Single-residue changes in a minibinder against CcmA

The target is the cell shape determination protein CcmA from Erythrobacter, possibly a single domain of it.

Target sequence: MSNPERLPTNGEFSGMARGDVLVPAGADIEISGMIGGDVIVEAGAKAHISGMVRGKVIDLGGEVRVTGMTG

Starting binder sequence: SRQEIKRAVERIVEEGLNEEQIDRVIDELGITTVETYVKLFEAVGKAVVRAKEERDERAKNTLKAFVYVLIRRVKDFDEVLLKNALFMLRKLNQ

Folding the sequences together gives this model.
């Protein structure tokens, strides 16, 4: 099984990830790009999803705002 | 540029362009690489969300035409882009 791709702790992810991604604790990031799998949001992370997530958003105790498309 | 692509998508939707016209706009923008397609998909995806939120059926129909053009362009080019285009089409049909 592949580990989720760990996203940066701040700024904007505007690229393309083939599988699952992880928004690490303490992060404050906008996801405007394309995620092929799930977005896993650790406790204490902030994620603004403005892009496309083909999987699910799995919120483990973070702060998630969705203005884009999710599975 | 990202902003140029965004404005072009807005114009396509506002004017209700057909597939042939949309093809020409994509050519004019120079969308030839995965990187430029990602920027285009971002702009189209935002337009899809807006059209659905506003229940704008004319915009949704133009965006379906747009997504069909994207599918044709990317199906033999990049599997991930194809999957994202199909995802947008499913969202437009909901």
């Amino acid at each position: 099984m592949s580990n989720p791709e760990r996203l940066p702790t701040n700024g904007e992810f505007s690229g393309m990830a083939r599988g699952d991604v992880l928004v690490p604790a303490g992060a404050d990031i906008e996801i405007s790009g394309m995620i092929g799998g799930d977005v896993i949001v650790e406790a204490g992370a902030k994620a603004h999803i403005s892009g496309m997530v083909r999987g699910k958003v799995i919120d483990l105790g973070g702060e998630v705002r969705v203005t884009g498309m999710t599975g | 540029s990202r902003q140029e692509i965004k404005r072009a998508v807005e114009r396509i939707v506002e004017e209700g362009l057909n597939e042939e016209q949309i093809d020409r706009v994509i050519d004019e923008l120079g969308i030839t690489t995965v990187e430029t397609y990602v920027k285009l998909f971002e702009a189209v995806g935002k337009a899809v969300v807006r059209a659905k939120e506003e229940r704008d059926e004319r915009a949704k129909n133009t965006l379906k035409a747009f997504v069909y053009v994207l599918i044709r362009r990317v199906k033999d080019f990049d599997e991930v882009l194809l999957k994202n285009a199909l995802f947008m089409l499913r969202k437009l049909n909901q």

Every structure and every effect on binding described here is a computational prediction, not a measurement.

The first variant, Val80→Thr in binder helix 5, is predicted to boost binding greatly. Valine rests against the target's Met16 and Arg18. Threonine, nearly the same shape, keeps both contacts and adds a hydrogen bond to Arg18 through its hydroxyl, which probably accounts for the gain. Binder Lys83 also loses a close approach to the positive target Arg54. This variant becomes the running best.

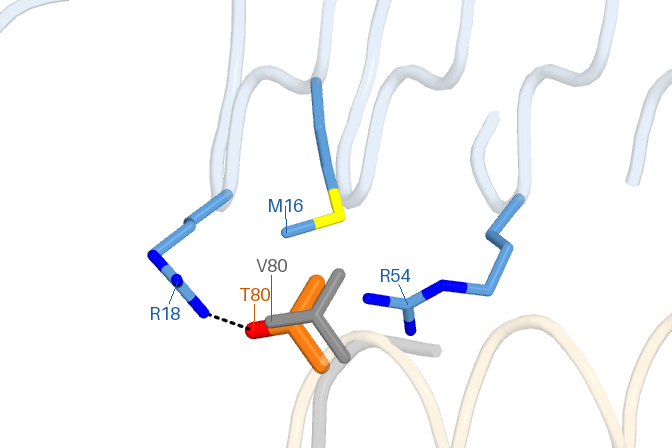
Val80→Thr beside target Met16, Arg18 and Arg54, with the old side chain gray, the new one orange and the target's residues blue. Dashes in these pictures mark polar contacts in a single prediction; the description keeps to bonds found in a majority of the models.

With Thr80→Gln, predicted affinity falls sharply. Glutamine still touches target Met16 and Arg18, but its hydrogen bond goes to Arg54 instead of Arg18, and the like-charge approach of binder Lys83 to Arg54 returns. The position seems to need a short side chain that places its polar group by Arg18. Thr80 is retained.

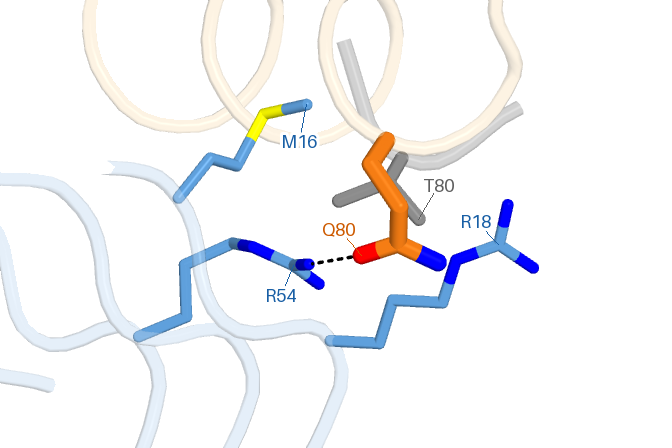
Thr80→Gln with target Met16, Arg18 and Arg54.

Glu42→Gln, in binder helix 3, scores below the running best. The glutamate lies near the target's Glu12, a potentially repulsive pairing, whereas neutral glutamine hydrogen-bonds to the backbone of target Ser32. That looks like a favorable exchange, so the contacts do not explain the loss. Glu42 stays.

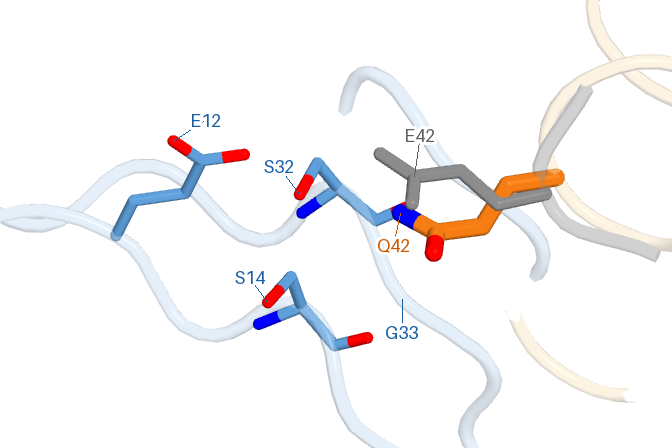
Glu42→Gln with target Glu12, Ser14, Ser32 and Gly33.

Val49→Pro, also in helix 3, is expected to reduce affinity and is discarded. Both residues sit against target Gly68 and Met69, and binder Glu42 trades its approach to Glu12 for contacts with target Gly15 and Gly33. Proline lacks the backbone amide hydrogen that a helix uses for hydrogen bonding, so the cost may lie in the binder's own structure.

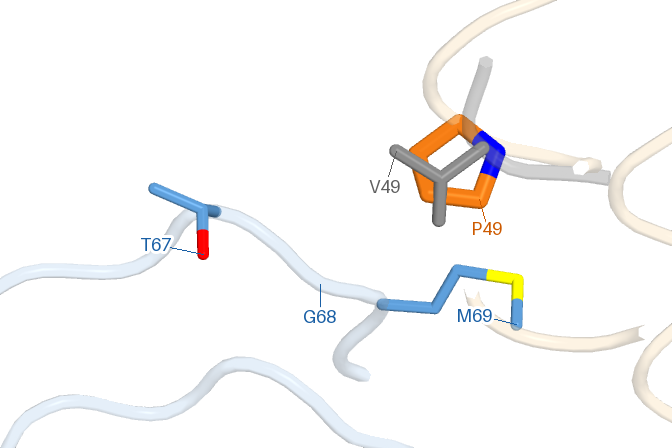
Val49→Pro with target Thr67, Gly68 and Met69.

Val49→Lys is predicted to destabilize the complex severely. Lysine gives up valine's contact with target Met69 and lies along Val66, Thr67 and Gly68. The binder shifts as well: its Arg2 forms a salt bridge with target Glu30, its Glu42 comes near that same acid, and its Val38 leaves target Gly15. A long, charged side chain appears to fit poorly where valine made a compact nonpolar contact, and the change is dropped.

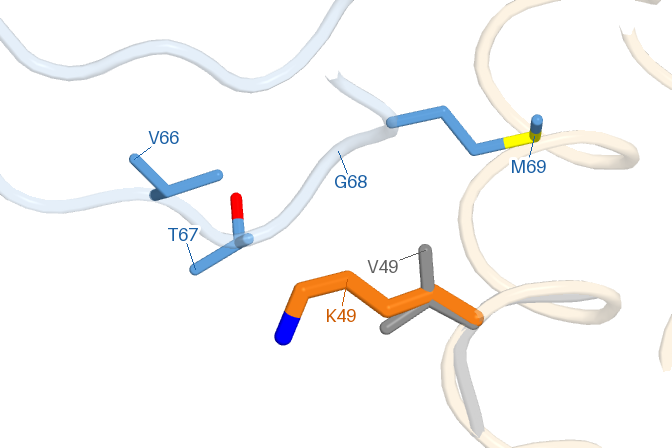
Val49→Lys with target Val66, Thr67, Gly68 and Met69, the old binder laid onto the new pose.

Lys83→His, in helix 5, leaves predicted affinity about the same. Histidine lies against target Arg54 as lysine does, while binder Glu42 moves away from target Glu12 and touches Gly33. Replacing the positive charge beside Arg54 is apparently not enough in itself to help. The running best keeps Lys83.

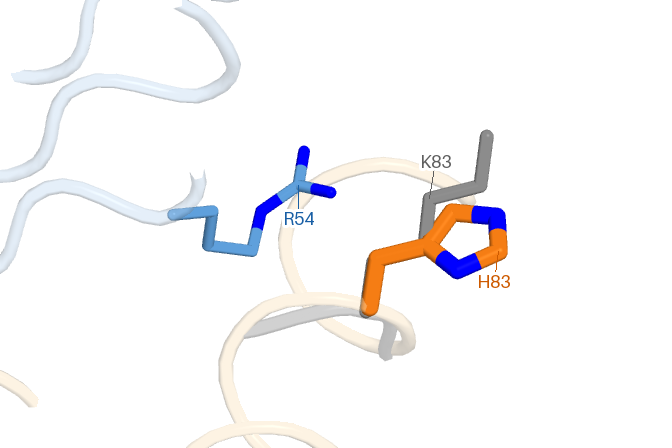
Lys83→His with target Arg54.

The variant Val38→Thr scores far below the running best and is set aside. Valine, in helix 3, fits against target Gly15, Met16 and Met34, whereas threonine loses Met16. The swap of a methyl for a hydroxyl that helped at position 80 finds no hydrogen-bond partner on the target here, and probably just puts a polar group into a nonpolar patch.

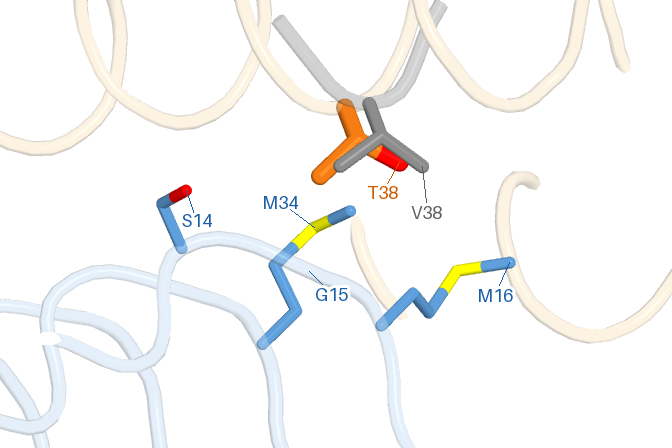
Val38→Thr with target Ser14, Gly15, Met16 and Met34.

Phe41→Arg is predicted to diminish binding drastically. The phenylalanine ring in helix 3 presses on target Met34, but with arginine the binder can no longer be placed reliably on the target, so no new contacts can be described. A charged group is presumably a poor substitute for an aromatic face against methionine. Phe41 is kept.

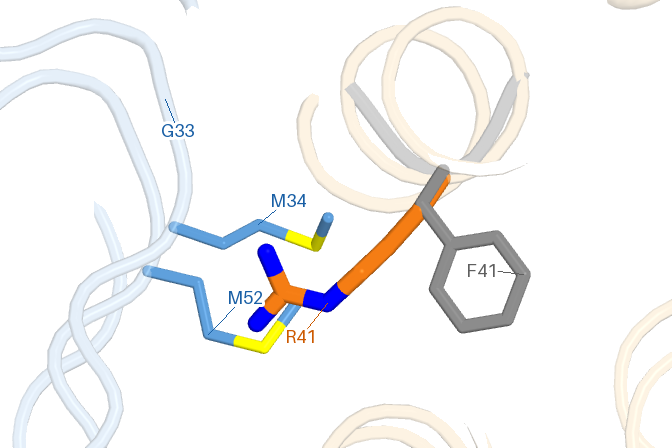
Phe41→Arg with target Gly33, Met34 and Met52, the variant laid onto the earlier design's pose.

For Phe87→Arg, predicted affinity drops steeply. Phe87, in helix 5, covers a broad stretch of the target comprising Met52, Arg54, Met69, Thr70 and Gly71. The arginine variant has no well-defined binding mode. It likely forfeits that packing while bringing a positive charge close to Arg54, and it is not carried forward.

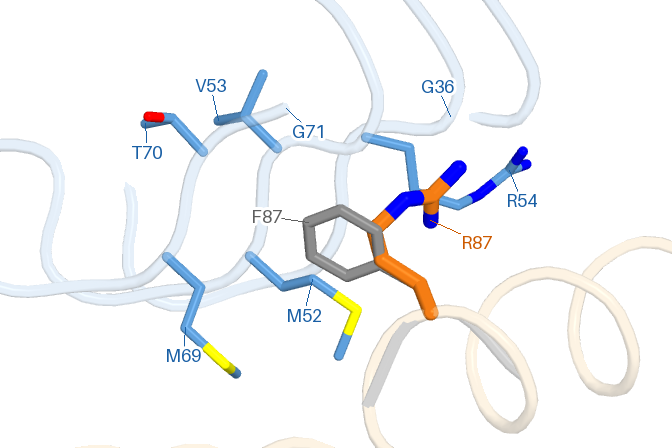
Phe87→Arg with target Met52, Arg54 and residues Met69 to Gly71, the variant laid onto the earlier design's pose.

Val49→Asp is expected to reduce affinity substantially. Aspartate keeps valine's contacts with target Gly68 and Met69, and binder Met88 gains a contact with Met69, so lost contacts are not the explanation. More plausibly, a carboxylate is costly to shield from water against a surface that offers it no countercharge. Val49 remains.

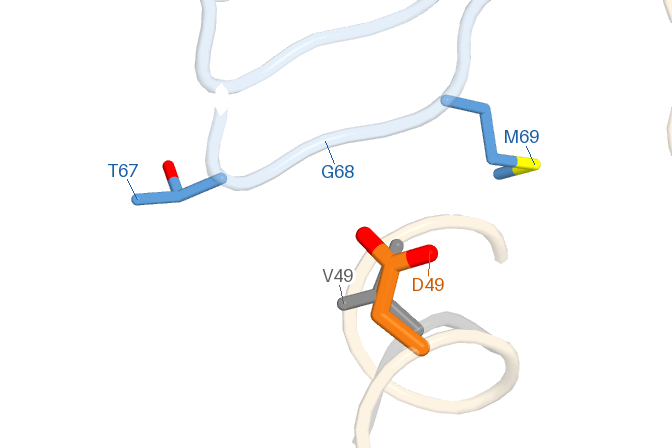
Val49→Asp with target Thr67, Gly68 and Met69.

Val38→Gln is predicted to destabilize the complex markedly and is rejected. Glutamine reaches target Met16 and Met34 but loses valine's contact with Gly15. Together with the threonine result, this suggests that the methionine pair favors a compact nonpolar neighbor over a polar one, whether short or long.

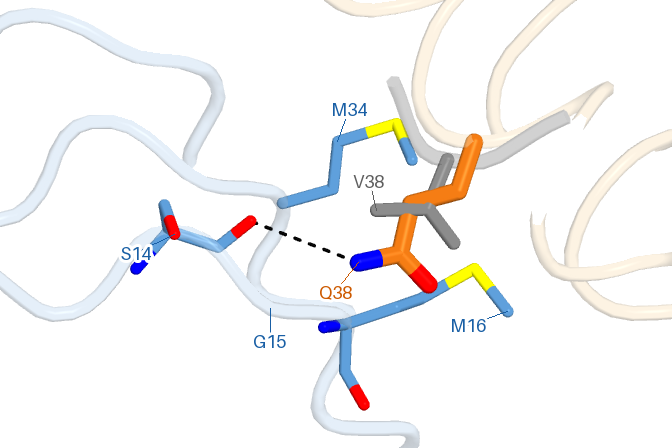
Val38→Gln with target Ser14, Gly15, Met16 and Met34.

The variant Lys83→Tyr scores level with the running best. Tyrosine, like lysine, rests on target Arg54 and makes no further contact. Aromatic rings can stack favorably on arginine, but no net benefit appears here, and the change is not adopted.

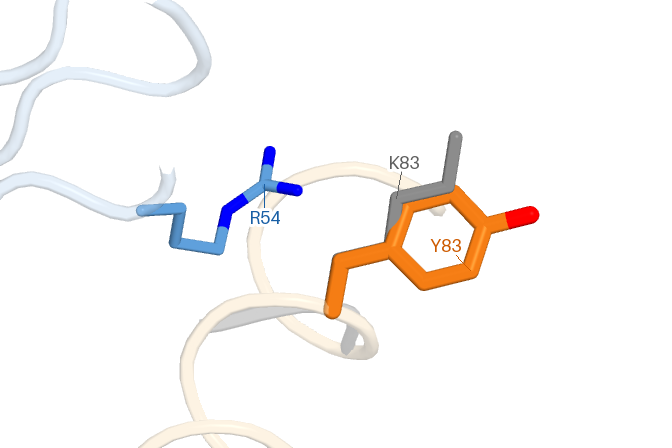
Lys83→Tyr with target Arg54.

Lys46→His, in helix 3, has essentially no effect on predicted binding. Lysine only grazes target Ser50, and histidine makes no consistent contact with the target, as might be expected at the edge of an interface. Binder Glu42 exchanges its approach to target Glu12 for a hydrogen bond to the Gly15 backbone, without evident gain. Lys46 is left in place.

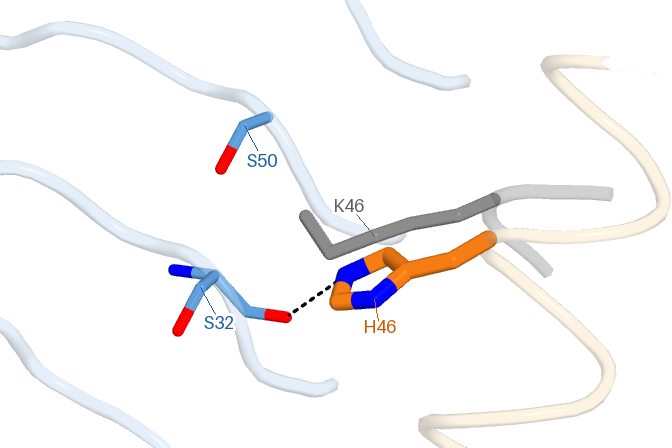
Lys46→His with target Ser32 and Ser50.

With Glu53→Val, further along helix 3, predicted affinity falls a long way. Neither residue makes a persistent contact with the target, so the interface contacts do not account for the result. An effect on the binder itself is possible, since valine favors helices less than glutamate does. Glu53 is retained.

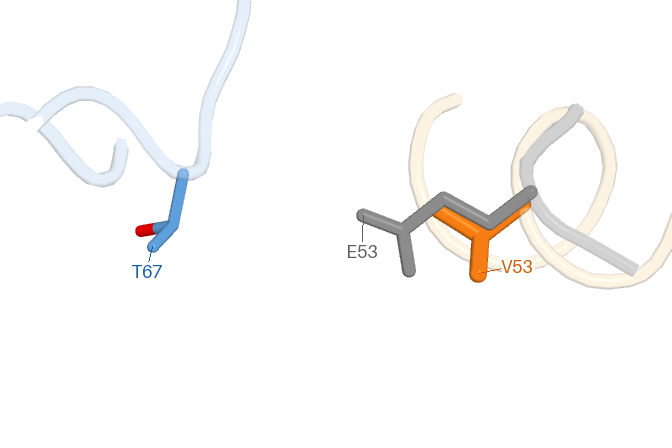
Glu53→Val with target Thr67.

Val49→His is predicted to diminish binding. Histidine preserves valine's contacts with target Gly68 and Met69, and it also touches Thr67 and hydrogen-bonds to its backbone. Elsewhere, binder Arg2 loses its salt bridge with target Glu12, while binder Glu42 leaves Glu12 and bonds to the Gly15 backbone. The added contacts may not offset the cost of a bulkier, more polar side chain, and valine again stays.

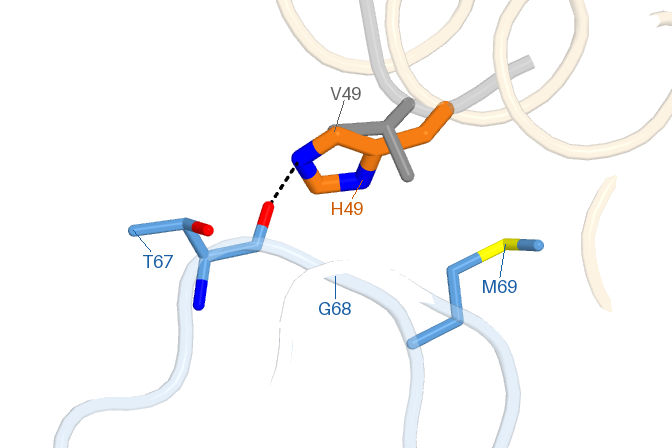
Val49→His with target Thr67, Gly68 and Met69.

The variant Phe87→Asp scores far below the running best and is discarded. The ring's contacts across target Met52, Arg54 and Met69 to Gly71 give way to an uncertain placement of the whole binder. Aspartate could in principle pair with Arg54, yet both charges fare badly here, which points to the loss of the large nonpolar ring as the common cause.

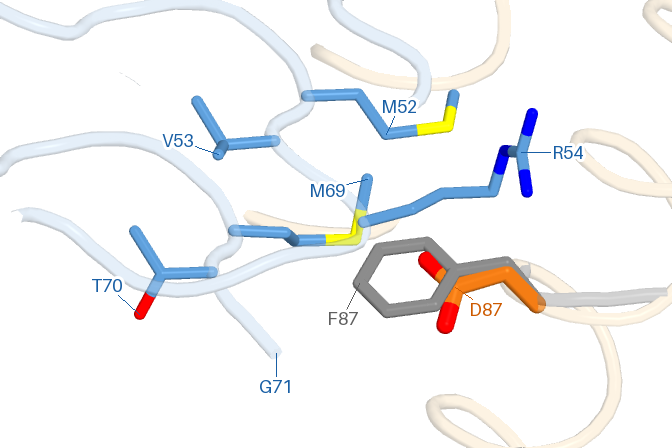
Phe87→Asp with target Met52, Arg54 and residues Met69 to Gly71, the variant laid onto the earlier design's pose.

Glu42→Asp is expected to reduce affinity strongly. The shorter acid avoids the approach to target Glu12 but only brushes Ser32. Both replacements at this position relieve the like-charge pairing and both are predicted to do harm, so that pairing seems a minor liability. Glutamate's combination of reach and charge may matter more, although the contacts do not establish this. Glu42 is kept.

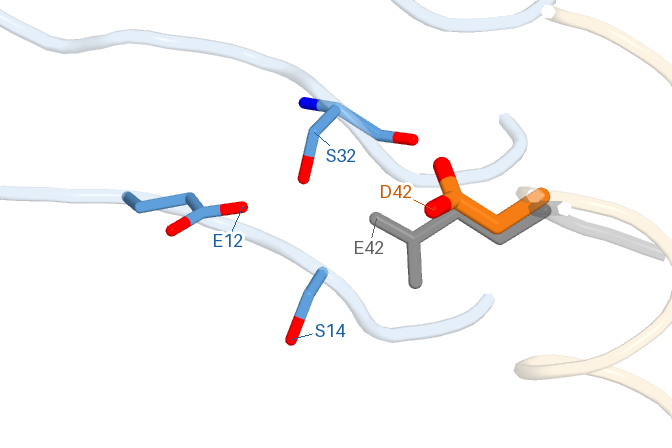
Glu42→Asp with target Glu12, Ser14 and Ser32.

Lys83→Leu is predicted to stabilize the complex. Leucine lies against target Arg54, as lysine does. Binder Glu42 moves from target Glu12 to a hydrogen bond with the Gly15 backbone, and binder Arg2 loses its salt bridge with Glu12, but the same shifts accompany Val49→His and are unlikely to explain the gain alone. Since histidine and tyrosine make no difference here, the benefit may come from leucine's helix preference or its fit against the aliphatic part of Arg54. This variant, with Thr80 and Leu83, becomes the running best.

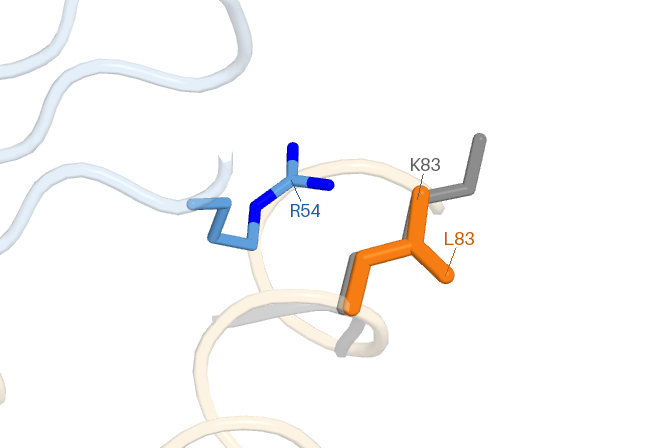
Lys83→Leu with target Arg54.

Asn84→Phe, at the neighboring position in helix 5, is expected to enhance affinity. Asparagine touches target Met34 and Met52 and hydrogen-bonds to Arg54. Phenylalanine gives up that bond but packs against all three residues and extends to Met16, Ile35 and Gly36, while binder Glu42 gains a contact with Met34. Wider nonpolar coverage of the methionine cluster appears to outweigh the lost hydrogen bond, and the change is carried forward.

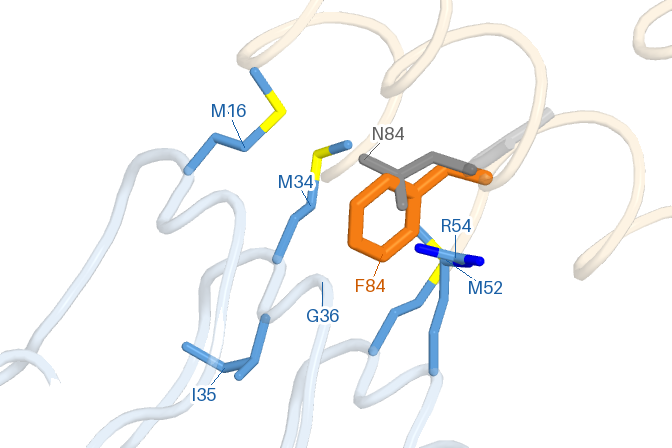
Asn84→Phe with target Met16, Met34, Ile35, Gly36, Met52 and Arg54.

The best design overall combines Val80→Thr, Lys83→Leu and Asn84→Phe, all in helix 5. It scores far above the starting design, and its interface is predicted with confidence.

Final binder sequence: SRQEIKRAVERIVEEGLNEEQIDRVIDELGITTVETYVKLFEAVGKAVVRAKEERDERAKNTLKAFVYVLIRRVKDFDETLLLFALFMLRKLNQ

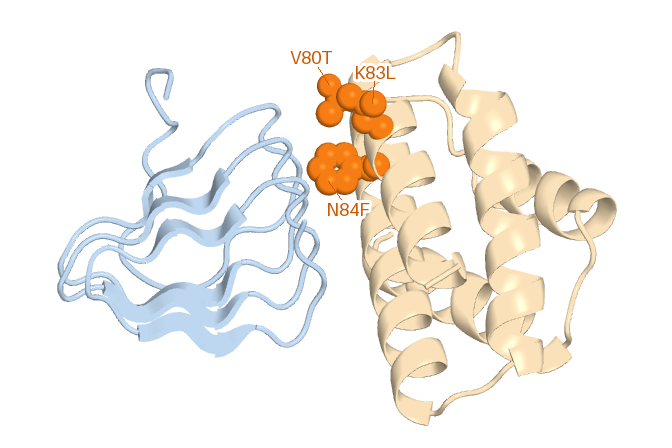
The whole final complex, with the target pale blue, the binder pale orange and the side chains that differ from the start as orange spheres.

The predictions favor a binder that covers the target's loop methionines, Met16, Met34, Met52 and Met69, with nonpolar side chains from two helices. Large aromatic rings suit the center: binder Phe41 on Met34, Phe84 across Met16, Met34 and Met52, and Phe87 from Met52 to Gly71. Compact valines suit binder positions 38 and 49, where the target's methionines adjoin Gly15 and Gly68. Binder Val48, Leu81, Met88 and Lys91 add further methionine contacts, though these positions are untested.

At the target's arginines, the predictions favor a short hydrogen-bonding threonine at binder position 80, beside Arg18, and a leucine at position 83, against Arg54. Binder Asp78 also forms a salt bridge with Arg18 in the final model. Glutamate is preferred over the tested alternatives at position 42, where it ends up bonded to the target's Gly15 backbone, and at position 53, despite making no steady target contact there.

The changes to avoid, according to the predictions, are charged residues at binder positions 41, 49 and 87, polar ones at 38, proline or histidine at 49, and a longer polar side chain such as glutamine at 80. An added hydrogen bond or a relieved charge repulsion does not reliably raise predicted affinity; all three retained changes preserve or extend the existing packing.